A nanobody against a PaaI family thioesterase: which changes help, and why?

What stands out on this target? Close to the start of its chain, a loop holds an aspartate, an acidic residue that offers a charge and hydrogen-bonding partners beside an otherwise largely greasy surface. The target is a PaaI family thioesterase from Bacteroidota, and the chain shown may be only one domain of it.

Target sequence: MQWLDPVLVKATEGQLTFAYTIRPEMTNPIGTLHGGVTAAIIDDAIGATMFSLGEPHFYTTLNNVIDYFAPAWPGQEVLAITSLIKRGRQIVHAQCEIRERNENKLLARGISNLMRTDRKKEINT

What is the binder? It is a nanobody, a single antibody domain that reaches its target mainly through three loops, CDR1, CDR2 and CDR3. Residues are numbered sequentially along each chain shown.

Starting nanobody sequence: QVQLVESGGGLVQAGGSLRLSCAASGFTLSDAHVAWYRQAPGKEREWVAAIGKGTGRTKYADSVKGRFTISRDNAKNTVYLQMNSLKPEDTAVYYCYVLSRRAYWGQGTQVTVSA

The two are predicted to dock like this:
């Protein structure tokens, strides 16, 4: 999602890391990173990770459960670090941790289950 | 089919410059995340620079910051890595990584910097 302004800073099999700068317009009324923006970051990063797998079928998100552990502030850089917990035939379990870059503090963690659909990707487009 | 064609590597003296190219066909690079990686013999592949989709925000590894510039030319569907003030420790095979609807690695282009 362009509004989030992600930059891909690490790519290995089944794991991507995206960097984000927290902007003032991303905050809740208290002045910390809005929980809804954190959820969008997690969803976007997991979706990109699914694309990176090269699977011929599209996957649909069944859920996205997020735990929030600490606030983030404008000006901070955060990392969204995805991984595959389990890559099943029908269901993929994926995780995304949100960490503050300088101290590596865990700010939030999302877990998603994604289900394979019968729809296939257009490999040549 | 989707193709990535890397070019621009070669032998250069320390202090010199090279421009690497990663040209894509079969999809639009402006809709993709693009990163350059490098791998020296006996070392792990390391991230060098990246340009995001959309606005094209860039980031660099500390070891190359100020010397390397990543850019995109949408008309040519190509991403460049301009490498200035090259050092012998920049010697490596440079890989283009592209993430759009799928992940693609280029075949790599050799950069050799002599003292």
């Amino acid at each position: 999602m362009q509004w989030l302004d992600p930059v891909l800073v690490k790519a290995t099999e089944g794991q991507l890391t995206f960097a984000y700068t927290i902007r003032p317009e991303m905050t809740n009324p208290i002045g910390t990173l809005h929980g809804g923006v954190t959820a969008a970051i997690i969803d976007d990063a997991i979706g990109a990770t699914m694309f990176s797998l090269g699977e011929p079928h599209f996957y649909t998100t069944l859920n996205n459960v997020i735990d929030y552990f600490a606030p983030a502030w404008p000006g901070q850089e955060v990392l969204a670090i995805t991984s595959l917990i389990k890559r099943g035939r029908q269901i993929v379990h994926a995780q995304c941790e949100i960490r503050e870059r300088n101290e590596n503090k865990l700010l939030a963690r999302g877990i998603s289950n994604l289900m394979r659909t019968d729809r296939k990707k257009e490999i040549n487009t | 089919q989707v193709q990535l064609v890397e070019s621009g590597g070669g032998l250069v003296q320390a202090g010199g410059s090279l421009r690497l190219s990663c040209a894509a066909s079969g999809f639009t690079l402006s809709d993709a995340h693009v990163a350059w990686y490098r791998q020296a013999p006996g070392k792990e592949r390391e991230w060098v620079a990246a340009i995001g989709k959309g606005t094209g925000r860039t980031k660099y590894a500390d070891s190359v910051k100020g010397r390397f510039t990543i850019s995109r030319d949408n008309a040519k569907n190509t991403v460049y890595l301009q490498m200035n003030s090259l050092k012998p420790e920049d010697t490596a095979v440079y890989y283009c990584y592209v993430l759009s609807r799928r992940a693609y690695w280029g075949q790599g282009t050799q950069v050799t910097v002599s003292a």

How does the starting design sit on the target? The aspartate is the target's D5. In the model, binder T55 hydrogen-bonds to it and binder R57 forms a salt bridge with it, both from CDR2. Binder H33, in CDR1, lies against target P6, L8 and F18, while binder L99, in CDR3, covers L8, F51 and S52. Binder K59 pairs with target E77.

How firm is any of this? Every structure and every verdict on binding here is computed, not measured, so whether any of these designs really binds is unknown.

What does the mutant A35S/R57K do, with one mutation at the end of CDR1 and one in CDR2? It is predicted neither to stabilize nor to destabilize the complex noticeably, so the starting design remains the best design so far. R57 had a salt bridge with D5, side-chain hydrogen bonds to the backbone of D5 and A19, and packing on V7. K57 keeps V7 and bonds to T21 instead, while S35 gains a bond to the backbone of L8. The new contacts may roughly offset the lost ones.

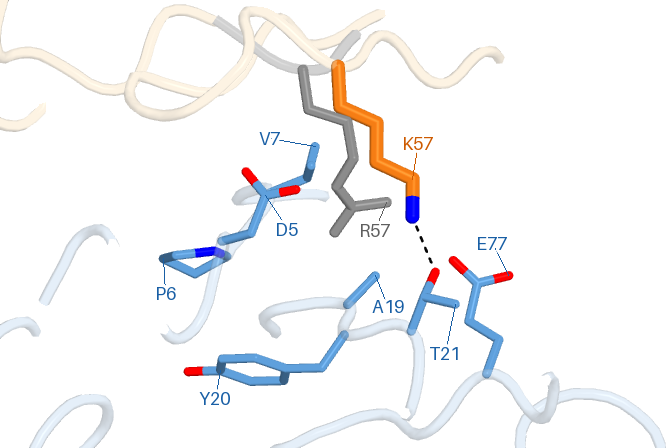
R57K in close-up, old side chain gray, new one orange, and target residues including D5, V7, A19 and T21 blue. Here and below, any dashes link polar atoms that lie close in one sampled model; only those that persist from model to model count as bonds in the text.

And H33Q/G52L/G54S, one mutation in CDR1 and two in CDR2? This mutant is far inferior by the score, and the starting design stays. H33 had rested on P6, L8 and F18, whereas G52 and G54 only grazed P6 and Q2. The model gives no reliable placement for the mutant, so its contacts cannot be read. One plausible factor is that glutamine, polar and without a ring, suits the greasy patch under H33 less well, but the three mutations are not separated.

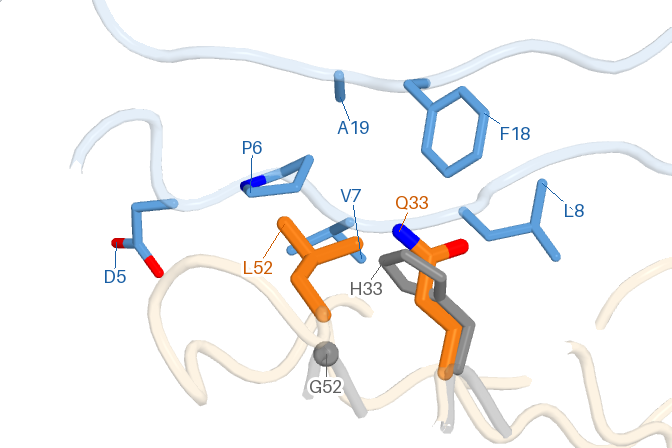
H33Q and G52L, laid onto the earlier design's pose, near target P6, L8 and F18.

Does G54E/R102K, in CDR2 and CDR3, change the picture? Hardly: it is computed to be neither favorable nor unfavorable, and the starting design is kept. E54 now lies against Q2, which G54 only brushed, and K102 settles on I123, where R102 had made slight contact with F51, G54 and I123. T55 also packs on D5. These modest gains come without a predicted benefit, and the contacts do not say why.

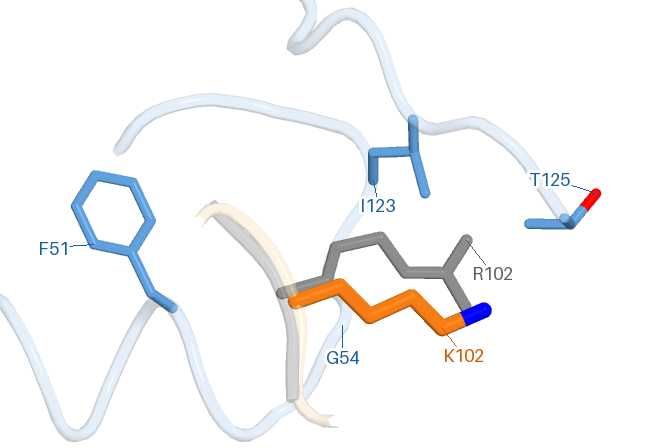
R102K in close-up, with target F51, G54, I123 and T125.

What follows from Y97Q/R101W/Y104I, three mutations in CDR3? The mutant is predicted to destabilize the complex strongly, so nothing is carried forward. Y97 had covered L8 and A11, R101 had lightly touched F51, K121 and T125, and Y104 had no steady contact. No dependable pose emerges for the replacements. Losing the aromatic ring at 97 from a greasy spot may contribute, though the trial cannot single it out.

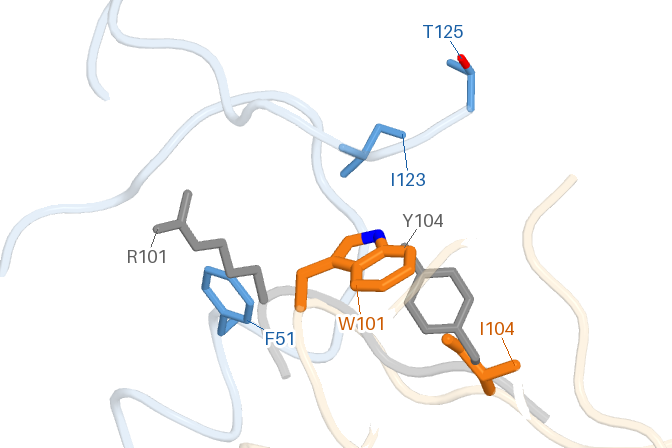
R101W and Y104I in close-up, with target F51, I123 and T125.

Can CDR2 do without the arginine's charge altogether, as in G26N/R57P, which also alters CDR1? Apparently so: affinity is expected to stay about the same, and the starting design remains in place. P57 cannot form the salt bridge or side-chain hydrogen bonds of R57, yet it still packs on D5 and V7. N26 loses only a faint touch on N124. The remaining packing, with T55 still near D5, may be enough to compensate.

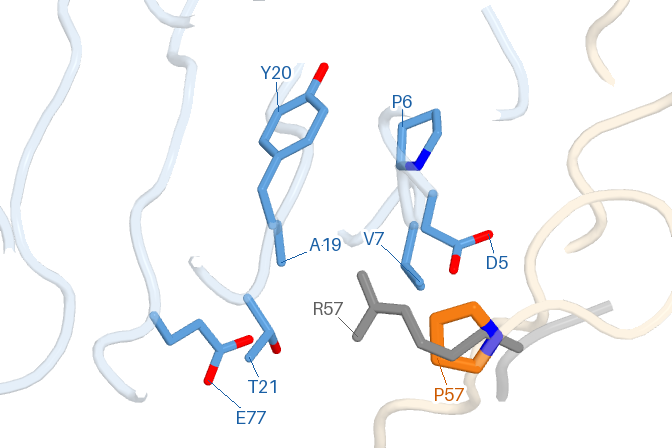
R57P in close-up, with target D5, V7, A19 and E77.

Would more aromatic surface help, as in F27Y/L99F, in CDR1 and CDR3? Not by this prediction: the mutant is computed to be highly unfavorable, and the starting design is retained. F27 had no steady contact with the target, while L99 packed on L8, F51 and S52. The mutant's pose is too uncertain to show what F99 does. The larger ring may fit poorly where leucine sat, but F27Y cannot be cleared of blame.

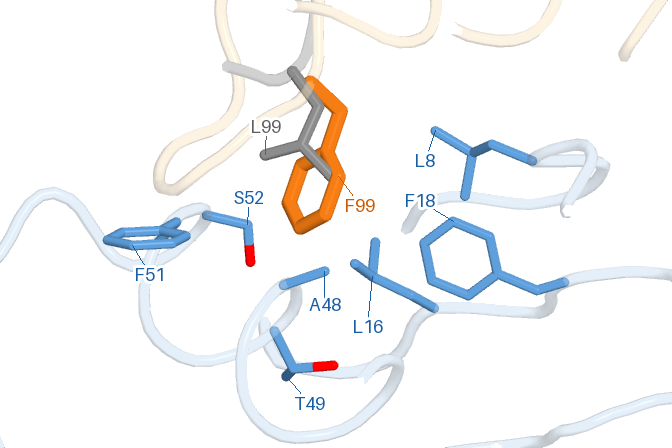
L99F, laid onto the earlier design's pose, near target L8, F18, F51 and S52.

How does H33I/T55S fare, pairing a CDR1 mutation with a CDR2 mutation? It is expected to reduce affinity greatly, and the best design so far is still the starting one. H33 had packed on P6, L8 and F18, and T55 had hydrogen-bonded to D5. Isoleucine is greasy but lacks a ring, and serine keeps the hydroxyl of threonine while dropping a methyl group. With no trustworthy pose, the contacts leave the size of the loss unexplained.

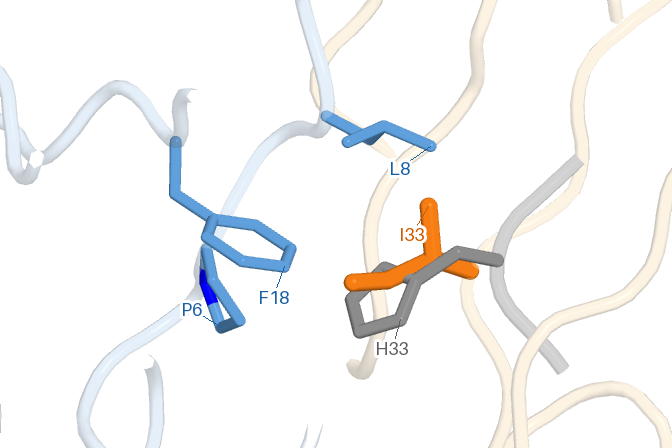
H33I in close-up, with target P6, L8 and F18.

What about G54S/L99F/R102Y, with one mutation in CDR2 and two in CDR3? By the score it is far inferior, so the starting design continues. L99 had held L8, F51 and S52; G54 and R102 had made only slight contacts, the latter with F51, G54 and I123. The model cannot place the new side chains with confidence. Crowding by the bulkier F99 is again possible, but not isolated.

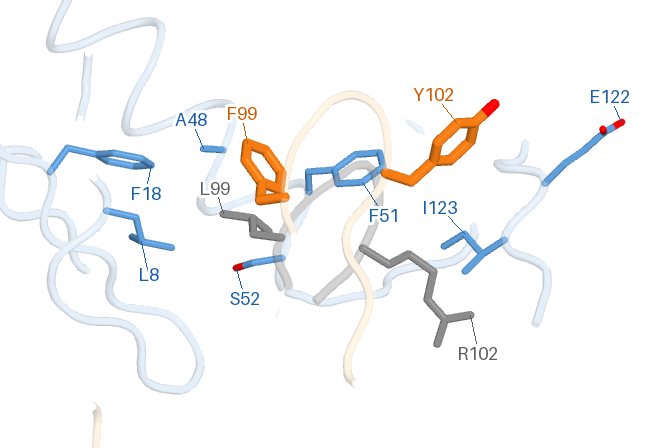
L99F and R102Y in close-up, with target L8, F51, S52 and I123.

Can two neighboring arginines in CDR3 give way to aromatics, as in R101F/R102W? Yes: this mutant is predicted to stabilize the complex greatly, and it becomes the best design so far. Both arginines had made only light contacts. F101 now packs on F51 and F58, and its backbone hydrogen-bonds to K121. W102 covers G54, E55, P56, K121 and I123, while its side chain bonds to the backbone of E122. Broad aromatic side chains probably suit this surface better than charged, flexible ones, though the two mutations share the credit.

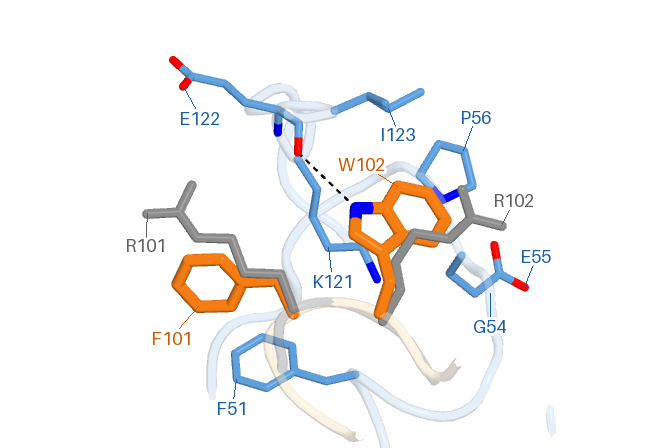
R101F and R102W in close-up, with target F51, E55, P56, K121 and E122.

Starting from that design, what does F27Y/A50V/S100K do across the three loops? It is predicted to destabilize the complex severely, and the aromatic pair's design is kept. F27 had no steady contact, A50 just touched V7 and L8, and S100 just touched F51. Such small contacts do not explain so large a drop, and the mutant has no clear pose. Valine's extra bulk at 50 might be a problem, but that is only one possibility.

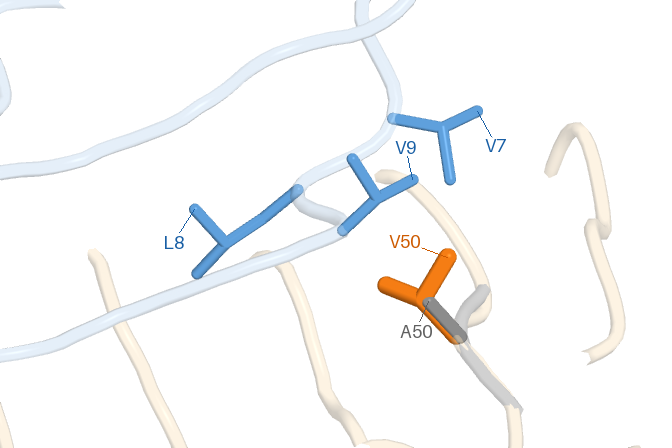
A50V, laid onto the earlier design's pose, near target V7, L8 and V9.

And G52S/S100R, in CDR2 and CDR3? This one is superior by the score and becomes the best design so far. G52 had only skimmed P6 and V7; S52 hydrogen-bonds to D5 and packs on it. R100 makes light contact with F51 and T125. Elsewhere, the W47 side chain gains a bond to the backbone of L8 and K53 packs on Q2, while L99 loses L8. A small hydroxyl beside an acidic residue is a sensible match, but the share due to R100 is unknown.

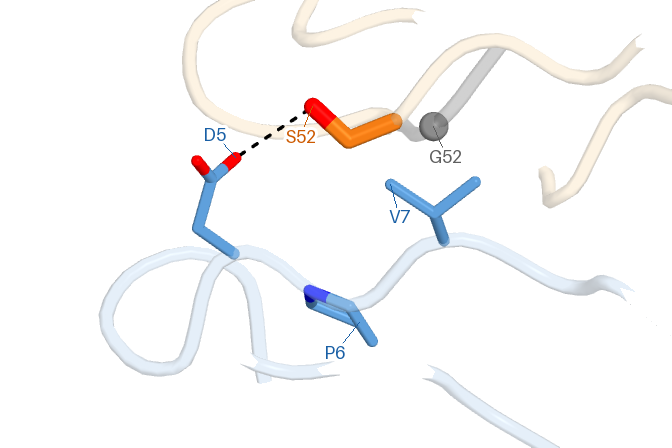
G52S in close-up, with target D5, P6 and V7.

What if that serine becomes phenylalanine, in S52F/T55S/F101R, which also returns an arginine to CDR3? The mutant is computed to be very unfavorable, and the best design so far does not change. S52 and T55 had both bonded to D5, and F101 had covered F51 and F58. No firm pose is available for the mutant. Phenylalanine cannot replace the serine's side-chain hydrogen bond, and arginine gives up F101's aromatic surface; either could matter.

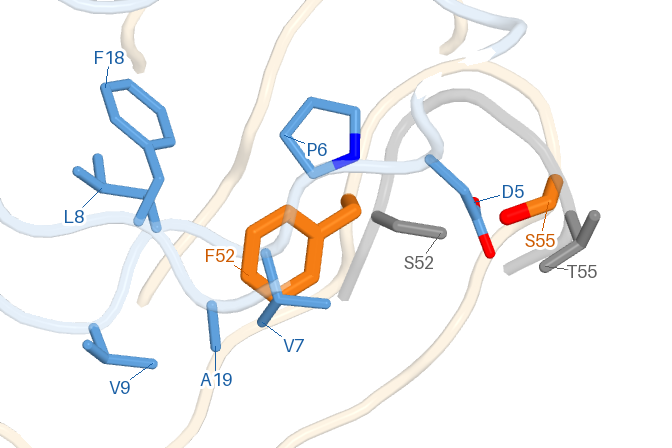
S52F and T55S, laid onto the earlier design's pose, near target D5, P6 and V7.

Do three tyrosines help, as in H33Y/R57Y/R100Y, one in each loop? On the contrary, they are expected to reduce affinity greatly, and the mutant is dropped. Yet Y33 keeps P6, L8 and F18 and adds A48 and a hydrogen bond to D44, and Y100 packs on I123. The backbones of K53 and G54 gain bonds to P6 and D5. Against this, Y57 loses the salt bridges R57 had with D5 and E77, and W102 loses its bond to the backbone of E122. The tally of contacts alone does not account for the result.

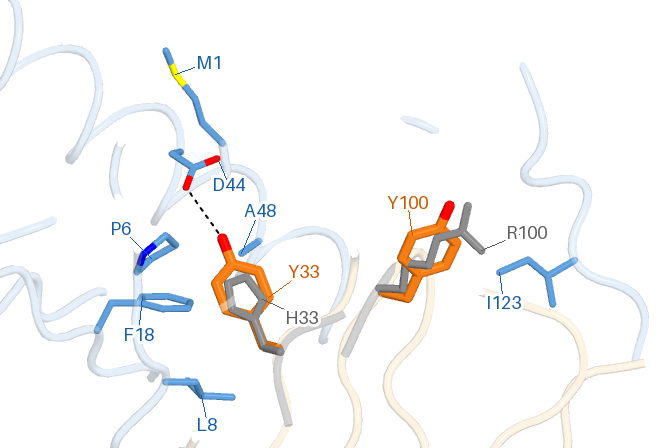
H33Y and R100Y in close-up, with target P6, F18, D44, A48 and I123.

Can the tryptophan be turned back into arginine, as in H33Y/R57K/W102R? That mutant is far inferior by the score, and the best design so far stands. W102 had covered G54, E55, P56, K121 and I123 and bonded to the backbone of E122. The mutant's placement is uncertain. Arginine lacks the broad aromatic face and brings a positive charge near K121, which may hurt, although H33Y and R57K changed at the same time.

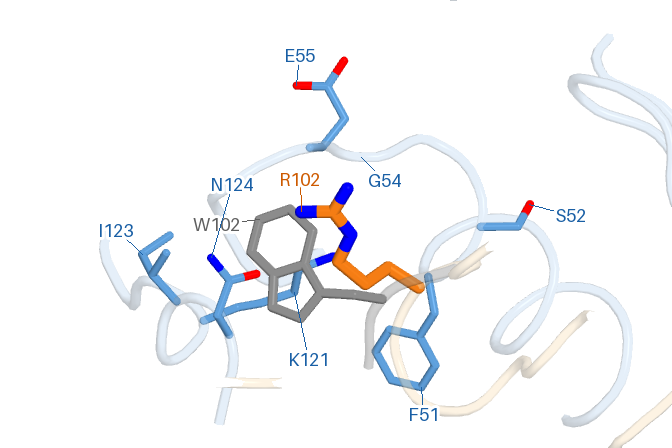
W102R, laid onto the earlier design's pose, near target G54, E55, K121 and I123.

Does a negative charge do better there, as in W102E/Y104N, both in CDR3? No, the complex is again predicted to be strongly destabilized, and the mutant is set aside. The same broad W102 contacts are at stake, while Y104 had only lightly touched N124 and T125. No settled pose is found. Glutamate, like arginine, cannot supply tryptophan's aromatic surface, which may be the common thread, though Y104N is not ruled out.

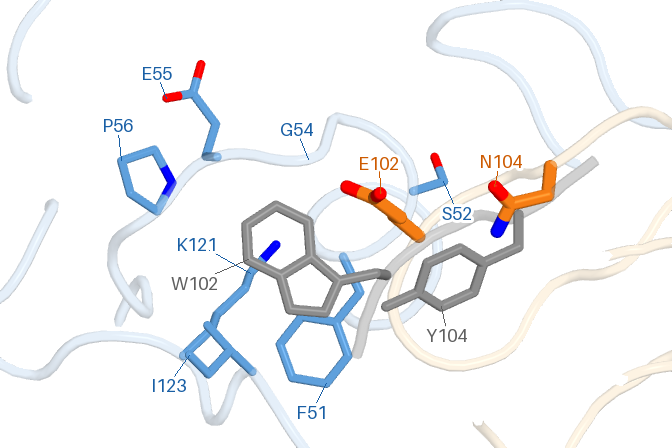
W102E and Y104N in close-up, with target G54, E55, P56, K121 and I123.

What of D31E/A50V/R57Q, a set of mostly modest mutations in CDR1 and CDR2? It is computed to be highly unfavorable, so the best design so far is unchanged. Q57 keeps a hydrogen bond to D5 and packing on V7 but loses the salt bridges, V50 packs on L8, and R100 gains contacts with N124 and T125. However, S52 loses its bond to D5, W47 its bond to the backbone of L8, and V2 its packing on N124. Valine's added bulk may have shifted the loop, but this remains a guess.

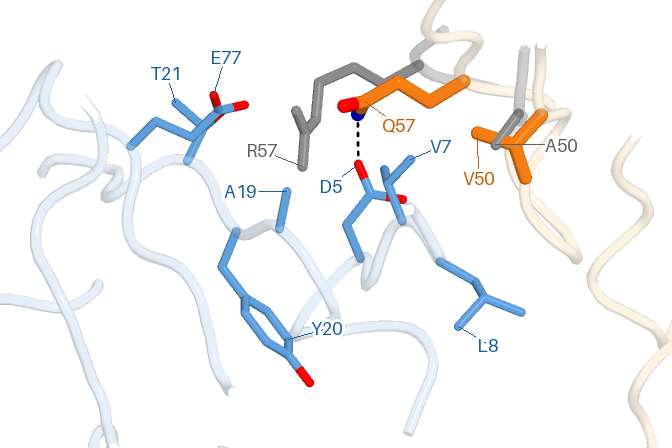
R57Q and A50V in close-up, with target D5, V7, L8 and E77.

And D31E/K59R/L99T, with one mutation in each loop? Affinity is expected to fall greatly, and the mutant is not carried forward. D31 had only brushed Q2. K59 had packed on V7, V9 and A19 and paired with E77, close to the like-charged R101. L99 had packed on A48, F51 and S52. The first two mutations preserve charge, whereas threonine is smaller and more polar than leucine, so weaker greasy packing at 99 is one candidate cause. The pose is too unsure to test it.

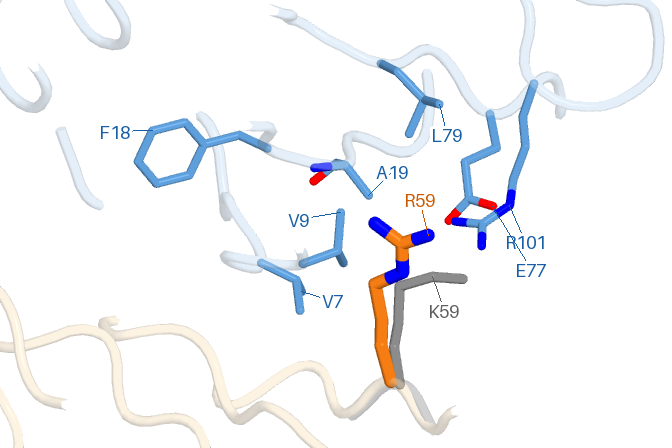
K59R, laid onto the earlier design's pose, near target V7, V9, E77 and R101.

What does G26Y/I51P/R57S do, in CDR1 and CDR2? It is superior by the score and replaces the best design so far. Y26 packs on N124, and the V2 backbone now bonds there as well. P51 makes light contact with P6 and V7. S57 gives up the salt bridges and V7 but still hydrogen-bonds to D5, while K53 packs on P6 and their backbones bond. K59 loses V9. The added contacts at N124 and P6 may outweigh the lost charge pairs, with no single mutation earning the credit.

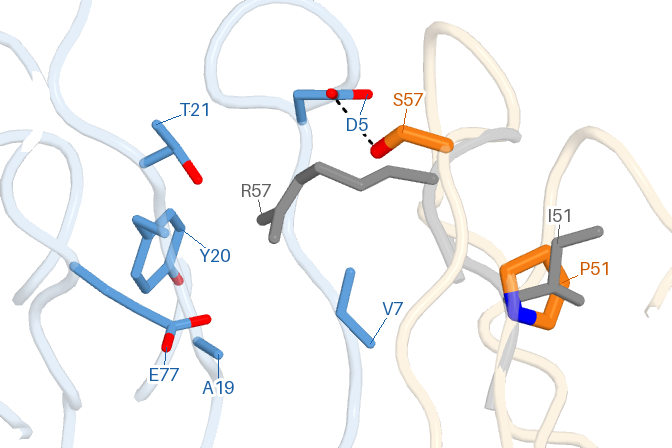
R57S and I51P in close-up, with target D5, V7, A19 and E77.

Which design is best overall? It is this last mutant, which carries G26Y, I51P, G52S, R57S, S100R, R101F and R102W relative to the start and is predicted to be far better than it.

Final nanobody sequence: QVQLVESGGGLVQAGGSLRLSCAASYFTLSDAHVAWYRQAPGKEREWVAAPSKGTGSTKYADSVKGRFTISRDNAKNTVYLQMNSLKPEDTAVYYCYVLRFWAYWGQGTQVTVSA

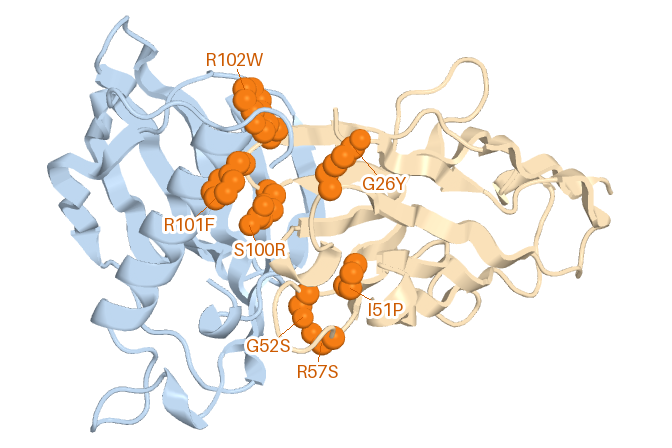
The whole final complex, target pale blue and binder pale orange, with the side chains that differ from the start as orange spheres.

So what does this target want from a binder? The predictions favor broad aromatic side chains at CDR3 positions 101 and 102, where F101 meets F51 and F58 and W102 spreads over G54, E55, P56 and K121. Once W102 is in place, both mutants that put a charged residue there fare far worse, though always with other mutations alongside.

What suits D5? Small hydroxyl side chains in CDR2: S52, T55 and S57 all hydrogen-bond to it in the final model. Arginine at 57 is not essential, since lysine and proline were tolerated in the starting design and serine belongs to the best one. Tyrosine, lysine and glutamine at 57 appear only in losing groups later on, so their own effects stay unclear.

What is best left alone? H33 on P6, L8 and F18, L99 against F51 and S52, and Y97 on L8 and A11. Every mutant that changes one of them is predicted to be far worse, including those with glutamine, isoleucine or tyrosine at 33 and phenylalanine or threonine at 99. The same caution covers T55S and A50V, each found in two poor mutants. K59, paired with E77, is also worth keeping, on the thinner evidence of one trial. Because these mutations always came in company, they are warnings and not proofs.